The target is a phosphoserine phosphatase from an arachnid, or possibly one domain of it. Its binding site combines a largely hydrophobic helical stretch near the N-terminus with a neighbouring group of loops bordered by charged residues.

Target sequence: MSLKITPPSLKRTVCINLVAYLTSLPANWIKGYLQNISTMGRLDDRVKSIWRSADAVCFDIDSTVCTDEAIDELAKFVGREKEVAELTQQAMRGNLSFREALAKRLEIIKPSVYIMRRYLETNPPSLTPGIRELISALHERKIPVYLISGGFDTIIQTVADELNIPHSHIFANKIKYYFDGEYAGFDEDQPTSEQDGKAQVIAYLKHRYGYQKLVMIGDGVTDLVASPPADFFIGFGGNQVREKVRKNAKWFVTSFDELTKELKWK

The starting design is a 79-residue minibinder with three helices: SEDYEEARFIYEELNIAYDVINSMPPSKEGIKPLKVALGVAQWLRRKYAKPGMKNVVKVVDNFIRFTKRKIKEFKEALA

Backbone model:
């Protein structure tokens, strides 16, 4: 007999049943999962200690703080999604440099100041579940939070506003405009327009403010290779799982609640 | 918001599914559970495809993309 007074909705029930199915698979198929839930993980204690002692935390935005990729959403907004996806694939195959891919995608989108205004008015940030709680916990501990992204400052400012992060903590690309508001390129002097730009920003933060235990959190290879100079990297796979990140991150999580719970524990 | 709260519930359940699936070594036998997960996620996507539920749909779409990629990886590891 069920002890619940009010059952979950059908949609929630179907989701609960999927989880029950997967967790009941043969133990040798899911051994890593079973070991993780049955043990505290001795390697996790050292990693958790680094996290608890962080004196600054840097986040990537796309597929990390937000559930999606901003340039893809912008391309969709202007009806050029397929063309932009083609260029992203060329860059992943090594056919285009990081900066070439950025430039070509922006030439397809041609984001005018008017397009950007309309985009921002109709496309509020899609925050990853759990990020509000994590950022709130970091702020309660007086740990500065930075947003470091290959995306664009005007979009990221809306994310920062939702999370109460000062705009001075944003390191991102900037779109240039002609006097008539039409797209005129991007500011190539921003470190985030370059392949190693996130590492450059982190080195700057550590030098300028003297952070000793700066943690970088992200889903991508550019985030992984930013440590060093970041003192630690946490891979996030809750929106997109990149196998190179999953295999090479010393701590890989798919829920920010894994990180938040360690900040609330003494 | 209702969208954020529903997205959070669905995400927390799918997070367990992510953990299980990420722990599975590639195998022929593992493709069927992945296809079940994909079918359930596609059903969820259809049921949440309404105005005002954009965040839930994005959470589900990310899991669909993940599951499709895992199926492809399992098949390629067996080739």
């Amino acid at each position: 007999m069920s002890l619940k007074i009010t059952p979950p909705s059908l949609k929630r029930t179907v989701c609960i049943n999927l989880v029950a199915y997967l967790t009941s698979l043969p133990a040798n198929w899911i051994k890593g999962y079973l070991q993780n839930i049955s043990t505290m993980g001795r390697l996790d204690d050292r990693v958790k200690s680094i996290w608890r002692s962080a004196d600054a935390v840097c986040f990537d935005i796309d597929s990390t703080v937000c559930t999606d990729e901003a340039i893809d959403e912008l391309a969709k907004f202007v009806g050029r999604e397929k063309e932009v996806a083609e260029l992203t694939q060329q860059a992943m195959r090594g056919n285009l440099s990081f900066r070439e891919a950025l430039a070509k995608r922006l030439e397809i989108i041609k984001p005018s100041v008017y397009i950007m205004r309309r985009y921002l008015e109709t496309n509020p940030p899609s925050l990853t579940p759990g990020i509000r709680e994590l950022i709130s916990a970091l702020h309660e501990r007086k740990i500065p939070v930075y947003l470091i992204s290959g995306g664009f400052d005007t979009i990221i400012q809306t994310v920062a506003d939702e999370l109460n992060i000062p705009h001075s903590h944003i390191f991102a690309n900037k779109i240039k405009y002609y006097f008539d508001g039409e797209y005129a390129g991007f500011d190539e002097d921003q470190p985030t327009s370059e392949q190693d730009g996130k590492a450059q920003v982190i080195a700057y933060l550590k030098h300028r403010y003297g952070y000793q235990k700066l943690v970088m959190i992200g889903d991508g290879v550019t985030d992984l290779v930013a440590s060093p100079p970041a003192d630690f990297f946490i891979g996030f796979g809750g929106n997109q799982v990149r196998e190179k990140v999953r295999k090479n991150a010393k701590w890989f999580v798919t829920s920010f609640d894994e990180l938040t719970k360690e900040l609330k524990w003494k | 918001s209702e969208d954020y709260e529903e997205a959070r519930f669905i995400y927390e359940e799918l997070n367990i599914a992510y953990d299980v699936i990420n722990s599975m070594p590639p195998s022929k036998e593992g493709i069927k559970p992945l296809k079940v997960a994909l079918g359930v996620a596609q059903w969820l996507r259809r049921k949440y495809a309404k105005p005002g539920m954009k965040n839930v749909v994005k959470v589900v779409d990310n899991f669909i993309r993940f599951t499709k990629r895992k199926i492809k990886e399992f098949k390629e590891a067996l080739a």

All structures and effects on binding described here are computed, not measured. Each design is made by editing the parent, the best binder so far.

The first design carries Glu13Asp in helix 1, where the glutamate rests against target Cys15. There is reason to expect that this edit strengthens binding. The aspartate keeps that contact and adds target Val19, so a shorter side chain may fit this helix better, although contacts also change elsewhere. This design becomes the parent.

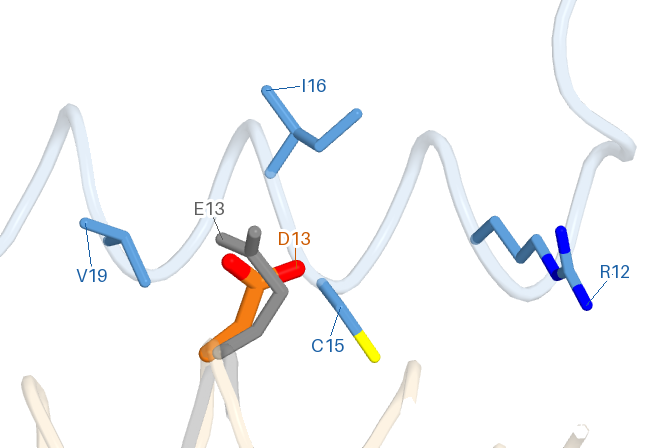
Glu13Asp near target Arg12, Cys15 and Val19, with the old side chain gray, the new one orange and target residues blue. These views use one predicted model apiece and draw its polar contacts as dashes; the text goes by what most predictions agree on, which may be fewer bonds.

Asp19Tyr replaces a helix 1 residue that lies against target Tyr33 and hydrogen-bonds to Thr254. Computationally, this binder compares very unfavorably with the parent. The tyrosine only grazes target Tyr33, Met40 and Thr254, and the hydrogen bond is gone. The spot probably suits a small polar group, even with target Glu258 nearby.

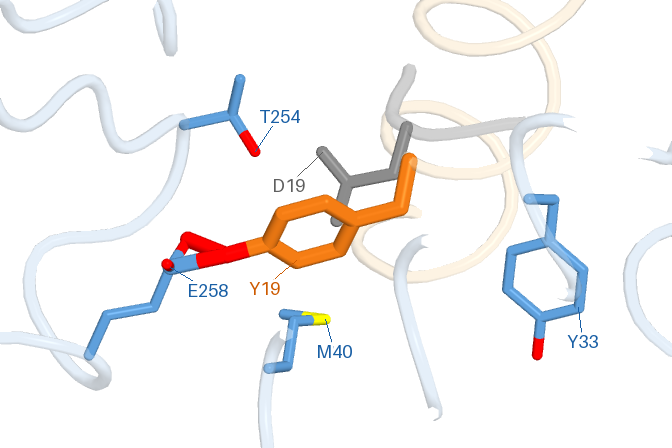
Asp19Tyr with target Tyr33, Met40, Thr254 and Glu258.

Tyr4Glu alters the start of helix 1, where the tyrosine contacts target Pro129 and Arg132 and hydrogen-bonds to Glu133 and the backbone of Gly130 and Arg132. The mutant's predicted binding is greatly diminished. The glutamate finds no lasting partner and the binder shifts, plausibly because an acid cannot replace the ring's packing and is repelled by target Glu133.

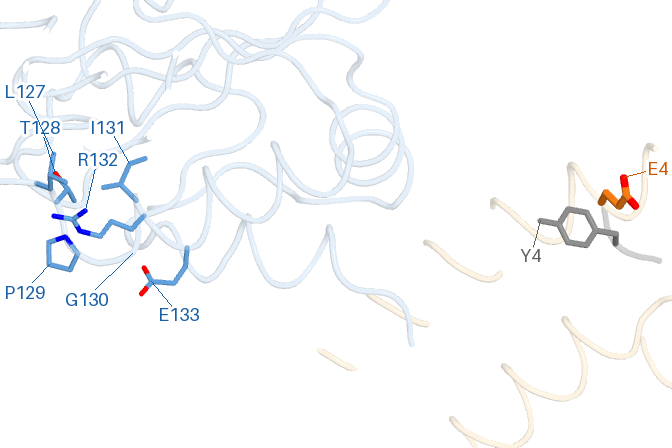
Tyr4Glu with target Pro129, Gly130, Arg132 and Glu133.

The next design is Arg8Tyr/Pro25Gly/Tyr48Met. Binder Arg8, in helix 1, touches target Pro129 and forms salt bridges with Glu133 and Asp257. The loop proline brushes target Trp29, and the helix 2 tyrosine meets target Lys11. Following these edits, modelled binding is sharply reduced. No reliable placement emerges, so the loss of the salt bridges is only one possible cause.

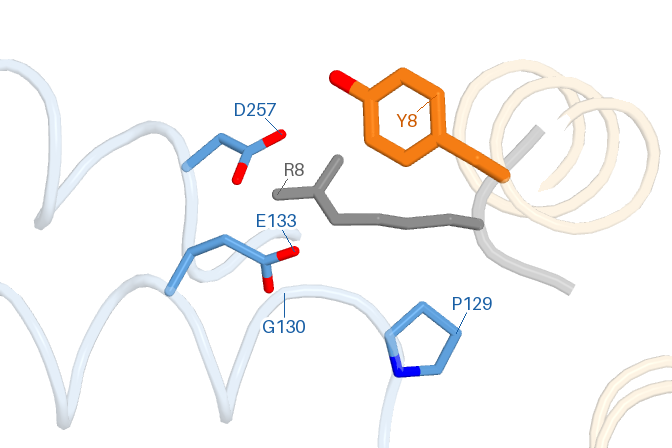
Arg8Tyr laid onto the parent's pose, with target Pro129, Glu133 and Asp257.

Arg8Tyr/Phe9His/Met24Ile changes the same arginine, a helix 1 phenylalanine touching target Arg12, and a loop methionine touching target Leu25 and Ile30. When these edits are introduced, the predicted complex is much weaker. The binder moves: its His9 hydrogen-bonds to target Arg12, but its Tyr8 has no stable contact and its Ile24 hardly reaches the target. Binder Tyr4 also loses contacts, suggesting that this end of the helix comes loose.

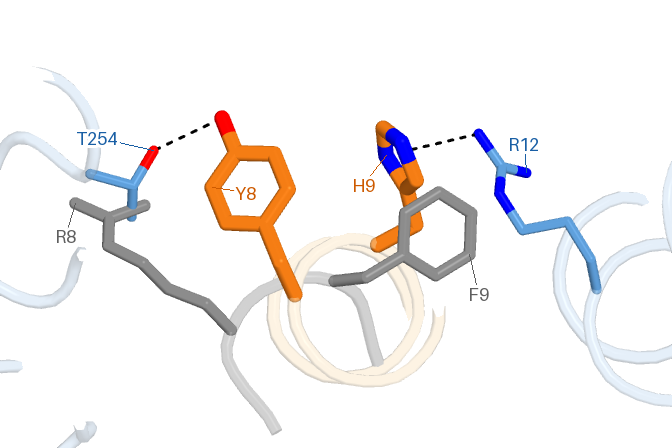
Arg8Tyr and Phe9His with target Arg12 and Thr254, the parent laid onto the new pose.

Tyr4Glu/Tyr11Gln/Asp13Gln combines the earlier position 4 edit with two more in helix 1. Binder Tyr11 sits on target Pro129 and Gly238 and hydrogen-bonds to the backbone of Gly238 and Thr254, while binder Asp13 touches target Cys15 and Val19. Against the parent, this design is predicted to be weaker. The glutamate again lacks a steady partner, binder Gln11 keeps only packing with target Gly238, and binder Gln13 meets only target Cys15. Any of these losses could contribute.

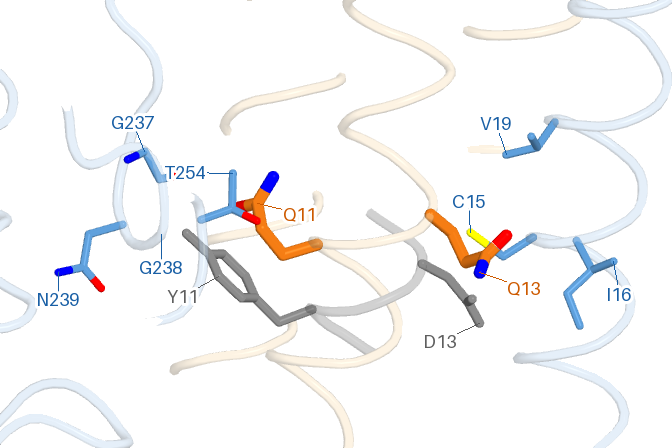
Tyr11Gln and Asp13Gln with target Cys15, Val19, Gly238 and Thr254.

Glu6Asp/Phe9Trp/Asp13Glu restores the original residue 13 and edits two helix 1 partners of target Arg12: the glutamate that salt-bridges to it and the phenylalanine that leans on it. There is reason to expect far weaker binding. The binder cannot be placed with confidence, so no contacts explain the result.

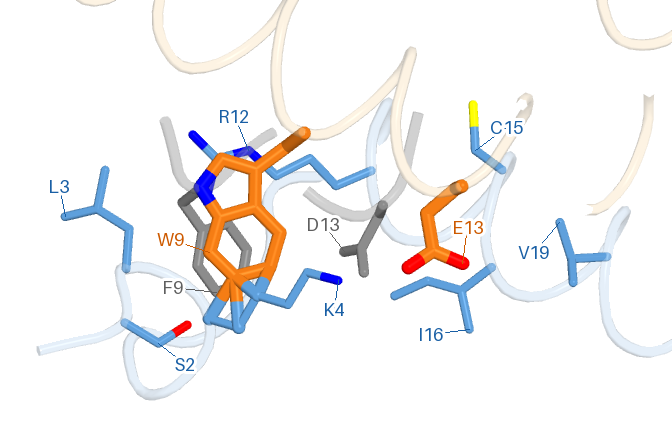
Asp13Glu and Phe9Trp with target Arg12, Cys15, Ile16 and Val19.

Arg8Glu/Asp19Pro/Ser23Asn edits the salt-bridging arginine, the aspartate bonded to target Thr254, and a helix 1 serine against target Gly32 and Tyr33. Computationally, this design binds far less favorably than the parent. Its bound position is uncertain. Glutamate may be repelled by the target's acidic patch, and proline may distort the helix, but the effects cannot be separated.

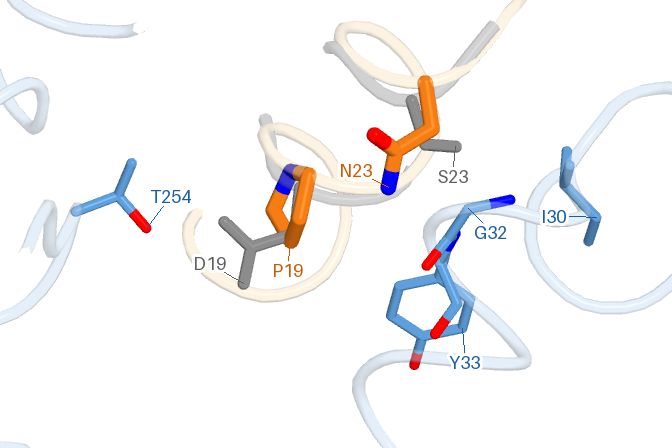
Ser23Asn and Asp19Pro laid onto the parent's pose, with target Gly32, Tyr33 and Thr254.

Arg8Tyr/Glu29Met/Leu44Tyr joins the position 8 tyrosine to edits in helix 2, where the glutamate touches target Trp29 and the leucine touches target Lys11 and Cys15. This mutant's computed binding is greatly diminished, with no dependable arrangement of the complex. Every design with Arg8Tyr so far fares badly, which casts suspicion on that edit without isolating it.

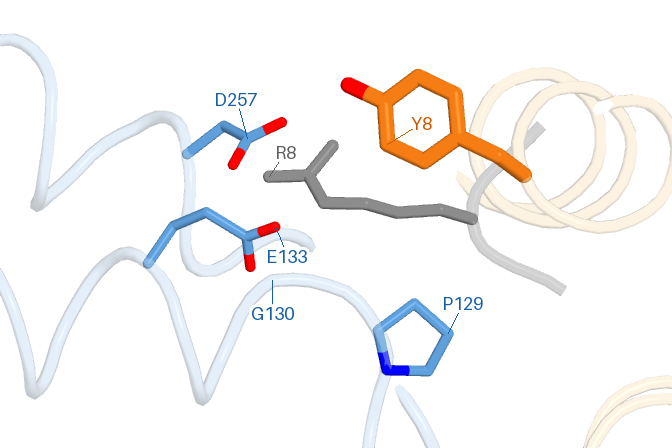
Arg8Tyr overlaid on the parent's pose, beside target Pro129, Gly130, Glu133 and Asp257.

Pro33Ala replaces a helix 2 proline nestled against target Tyr21 and Leu25. Following the edit, predicted binding is much reduced. Alanine touches the same residues, so the contacts do not explain the drop. The ring may provide a closer fit or a useful backbone shape.

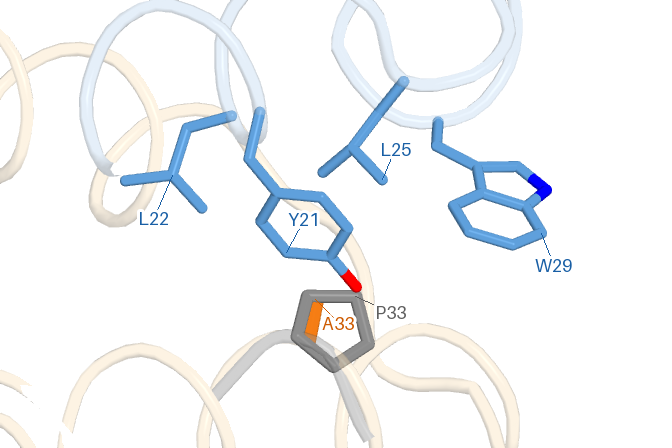
Pro33Ala with target Tyr21, Leu22, Leu25 and Trp29.

Pro33Lys/Leu44Tyr/Lys58Thr changes that proline, the leucine against target Lys11 and Cys15, and a helix 3 lysine that touches target Ser126 and salt-bridges to target Asp68 and Glu73. When these edits are introduced, the modelled complex is far weaker. No trustworthy binding mode is found. Added bulk and lost charge pairing are both plausible causes.

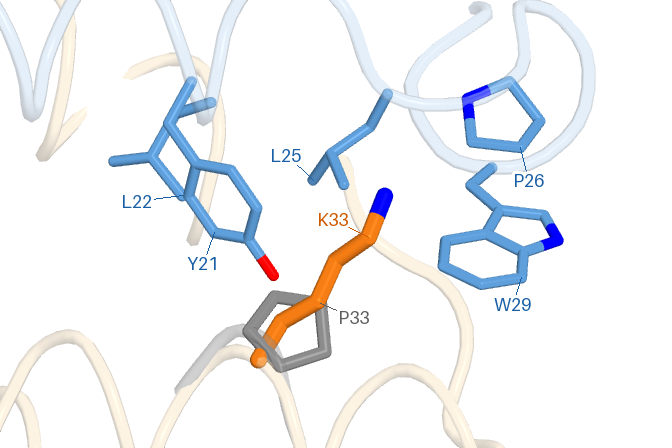
Pro33Lys laid onto the parent's pose, with target Tyr21, Leu25 and Trp29.

Phe9Met/Tyr11His/Lys47Gln edits the phenylalanine on target Arg12, the tyrosine on target Pro129 and Gly238, and a helix 2 lysine against target Lys11. Versus the parent, predicted binding is stronger. All three new residues keep those packing partners, and binder His11 retains the hydrogen bond to target Gly238, though not the one to Thr254. Binder Asp13 gains a salt bridge with target Arg12 while losing touch with Val19. That bridge, or less positive charge beside target Lys11, may help, but no single edit can be credited. This design becomes the parent.

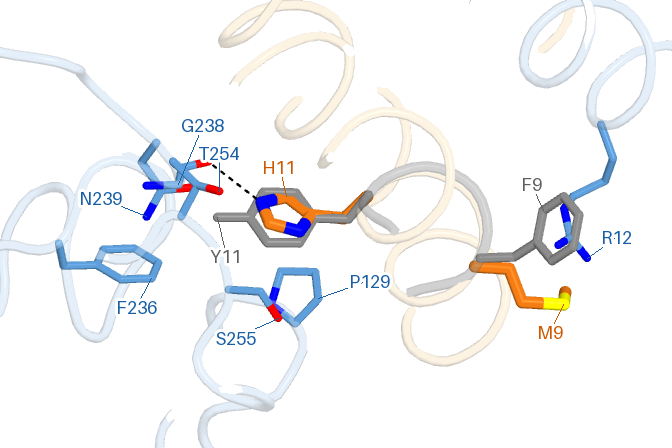
Tyr11His and Phe9Met with target Arg12, Pro129, Gly238 and Thr254.

Arg8Lys exchanges one positive residue for another. In this parent, the arginine lies along target Pro129, Gly130 and Glu133 and salt-bridges to Glu133 and Asp257. There is reason to expect that the edit weakens binding greatly. Lysine holds no steady contact, and binder Asn15 and Asp19 lose their hydrogen bonds to target Thr254. Charge alone seems insufficient: arginine's reach and broad guanidinium group probably let it engage both acids.

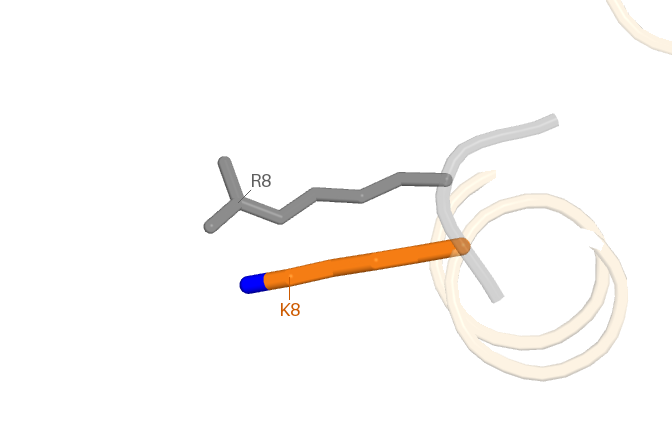
Arg8Lys, with the parent laid onto the new pose.

Tyr4Glu/Arg8Lys/Val36Ile changes two residues that meet target Pro129 and Glu133, plus a helix 2 valine on target Tyr21. Computationally, the binder compares very unfavorably with the parent. It shifts, with the glutamate pairing with target Lys244 and the lysine reaching target Lys247 and Asn248, while the isoleucine stays on target Tyr21. The new contacts apparently do not make up for the old ones.

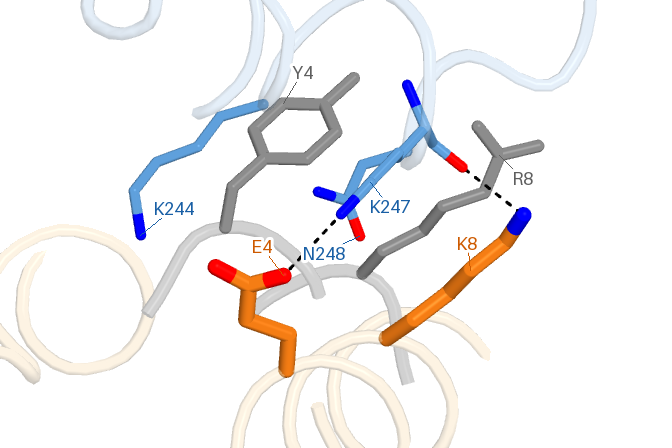
Tyr4Glu and Arg8Lys with target Lys244, Lys247 and Asn248, the parent laid onto the new pose.

Tyr4Leu puts an aliphatic side chain where the tyrosine covers target Pro129, Arg132 and Glu133 and hydrogen-bonds to Gly130 and Glu133. The mutant's expected binding is greatly diminished. Leucine makes no lasting contact, the binder moves, and its Arg8 loses packing with target Pro129 and Glu133. Since neither leucine nor glutamate substitutes, the position likely depends on tyrosine's combination of ring and hydroxyl.

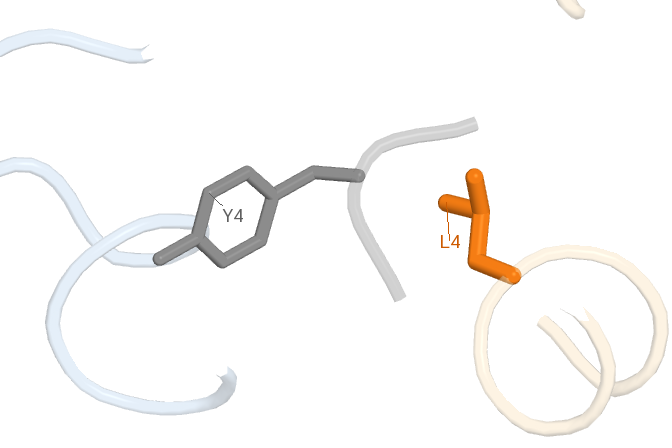
Tyr4Leu, with the parent laid onto the new pose.

Trp43Gln replaces a helix 2 tryptophan spanning target Leu10, Lys11 and Val14. Following this edit, computed binding is reduced. Glutamine merely skims target Val14, which suggests that the patch needs a broad nonpolar surface.

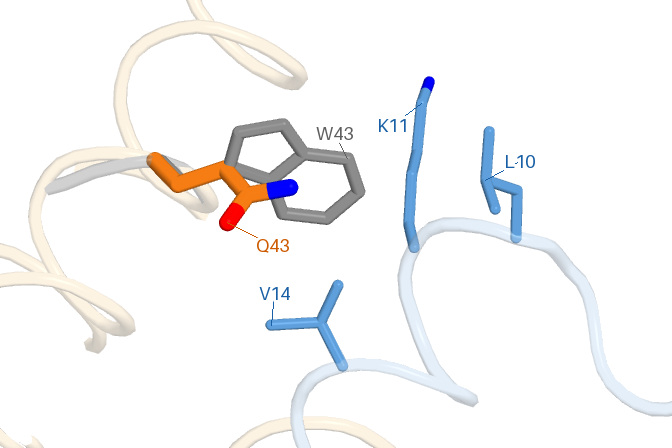
Trp43Gln with target Leu10, Lys11 and Val14.

The best design overall carries Phe9Met/Tyr11His/Glu13Asp/Lys47Gln and is predicted, in a confidently modelled complex, to bind far better than the starting design.

Final sequence: SEDYEEARMIHEDLNIAYDVINSMPPSKEGIKPLKVALGVAQWLRRQYAKPGMKNVVKVVDNFIRFTKRKIKEFKEALA

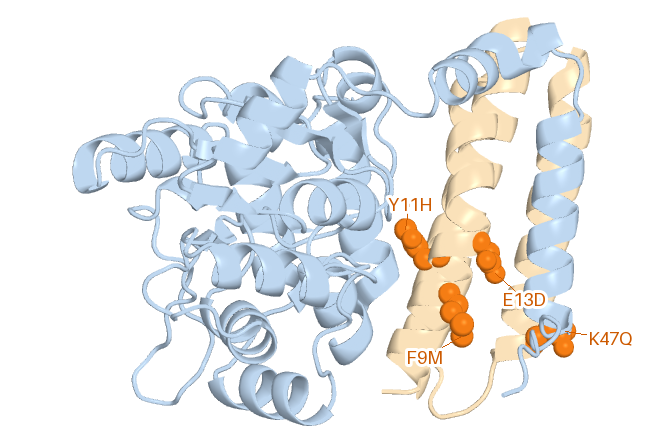
The whole final complex, with the target pale blue, the binder pale orange and side chains that differ from the start as orange spheres.

The predictions favor a binder that holds the target's Pro129 to Glu133 segment with tyrosine at position 4 and arginine at position 8, the latter also reaching target Asp257. They also favor a small hydrogen-bonding aspartate at 19 for target Thr254, proline at 33 against target Tyr21 and Leu25, and a broad tryptophan at 43 over target Leu10, Lys11 and Val14. Single edits support each of these preferences. Binder Val20, Ile21 and Val40 add hydrophobic packing and binder Lys58 adds salt bridges, though none is tested alone.

The predicted gains come from modest changes around these anchors: a short acid at 13 and, as a set, methionine at 9, histidine at 11 and neutral glutamine at 47. The predictions argue against an acid or leucine at 4, a bulky ring at 19, alanine at 33, a smaller polar residue at 43, and replacing the arginine at 8, even with another positive charge.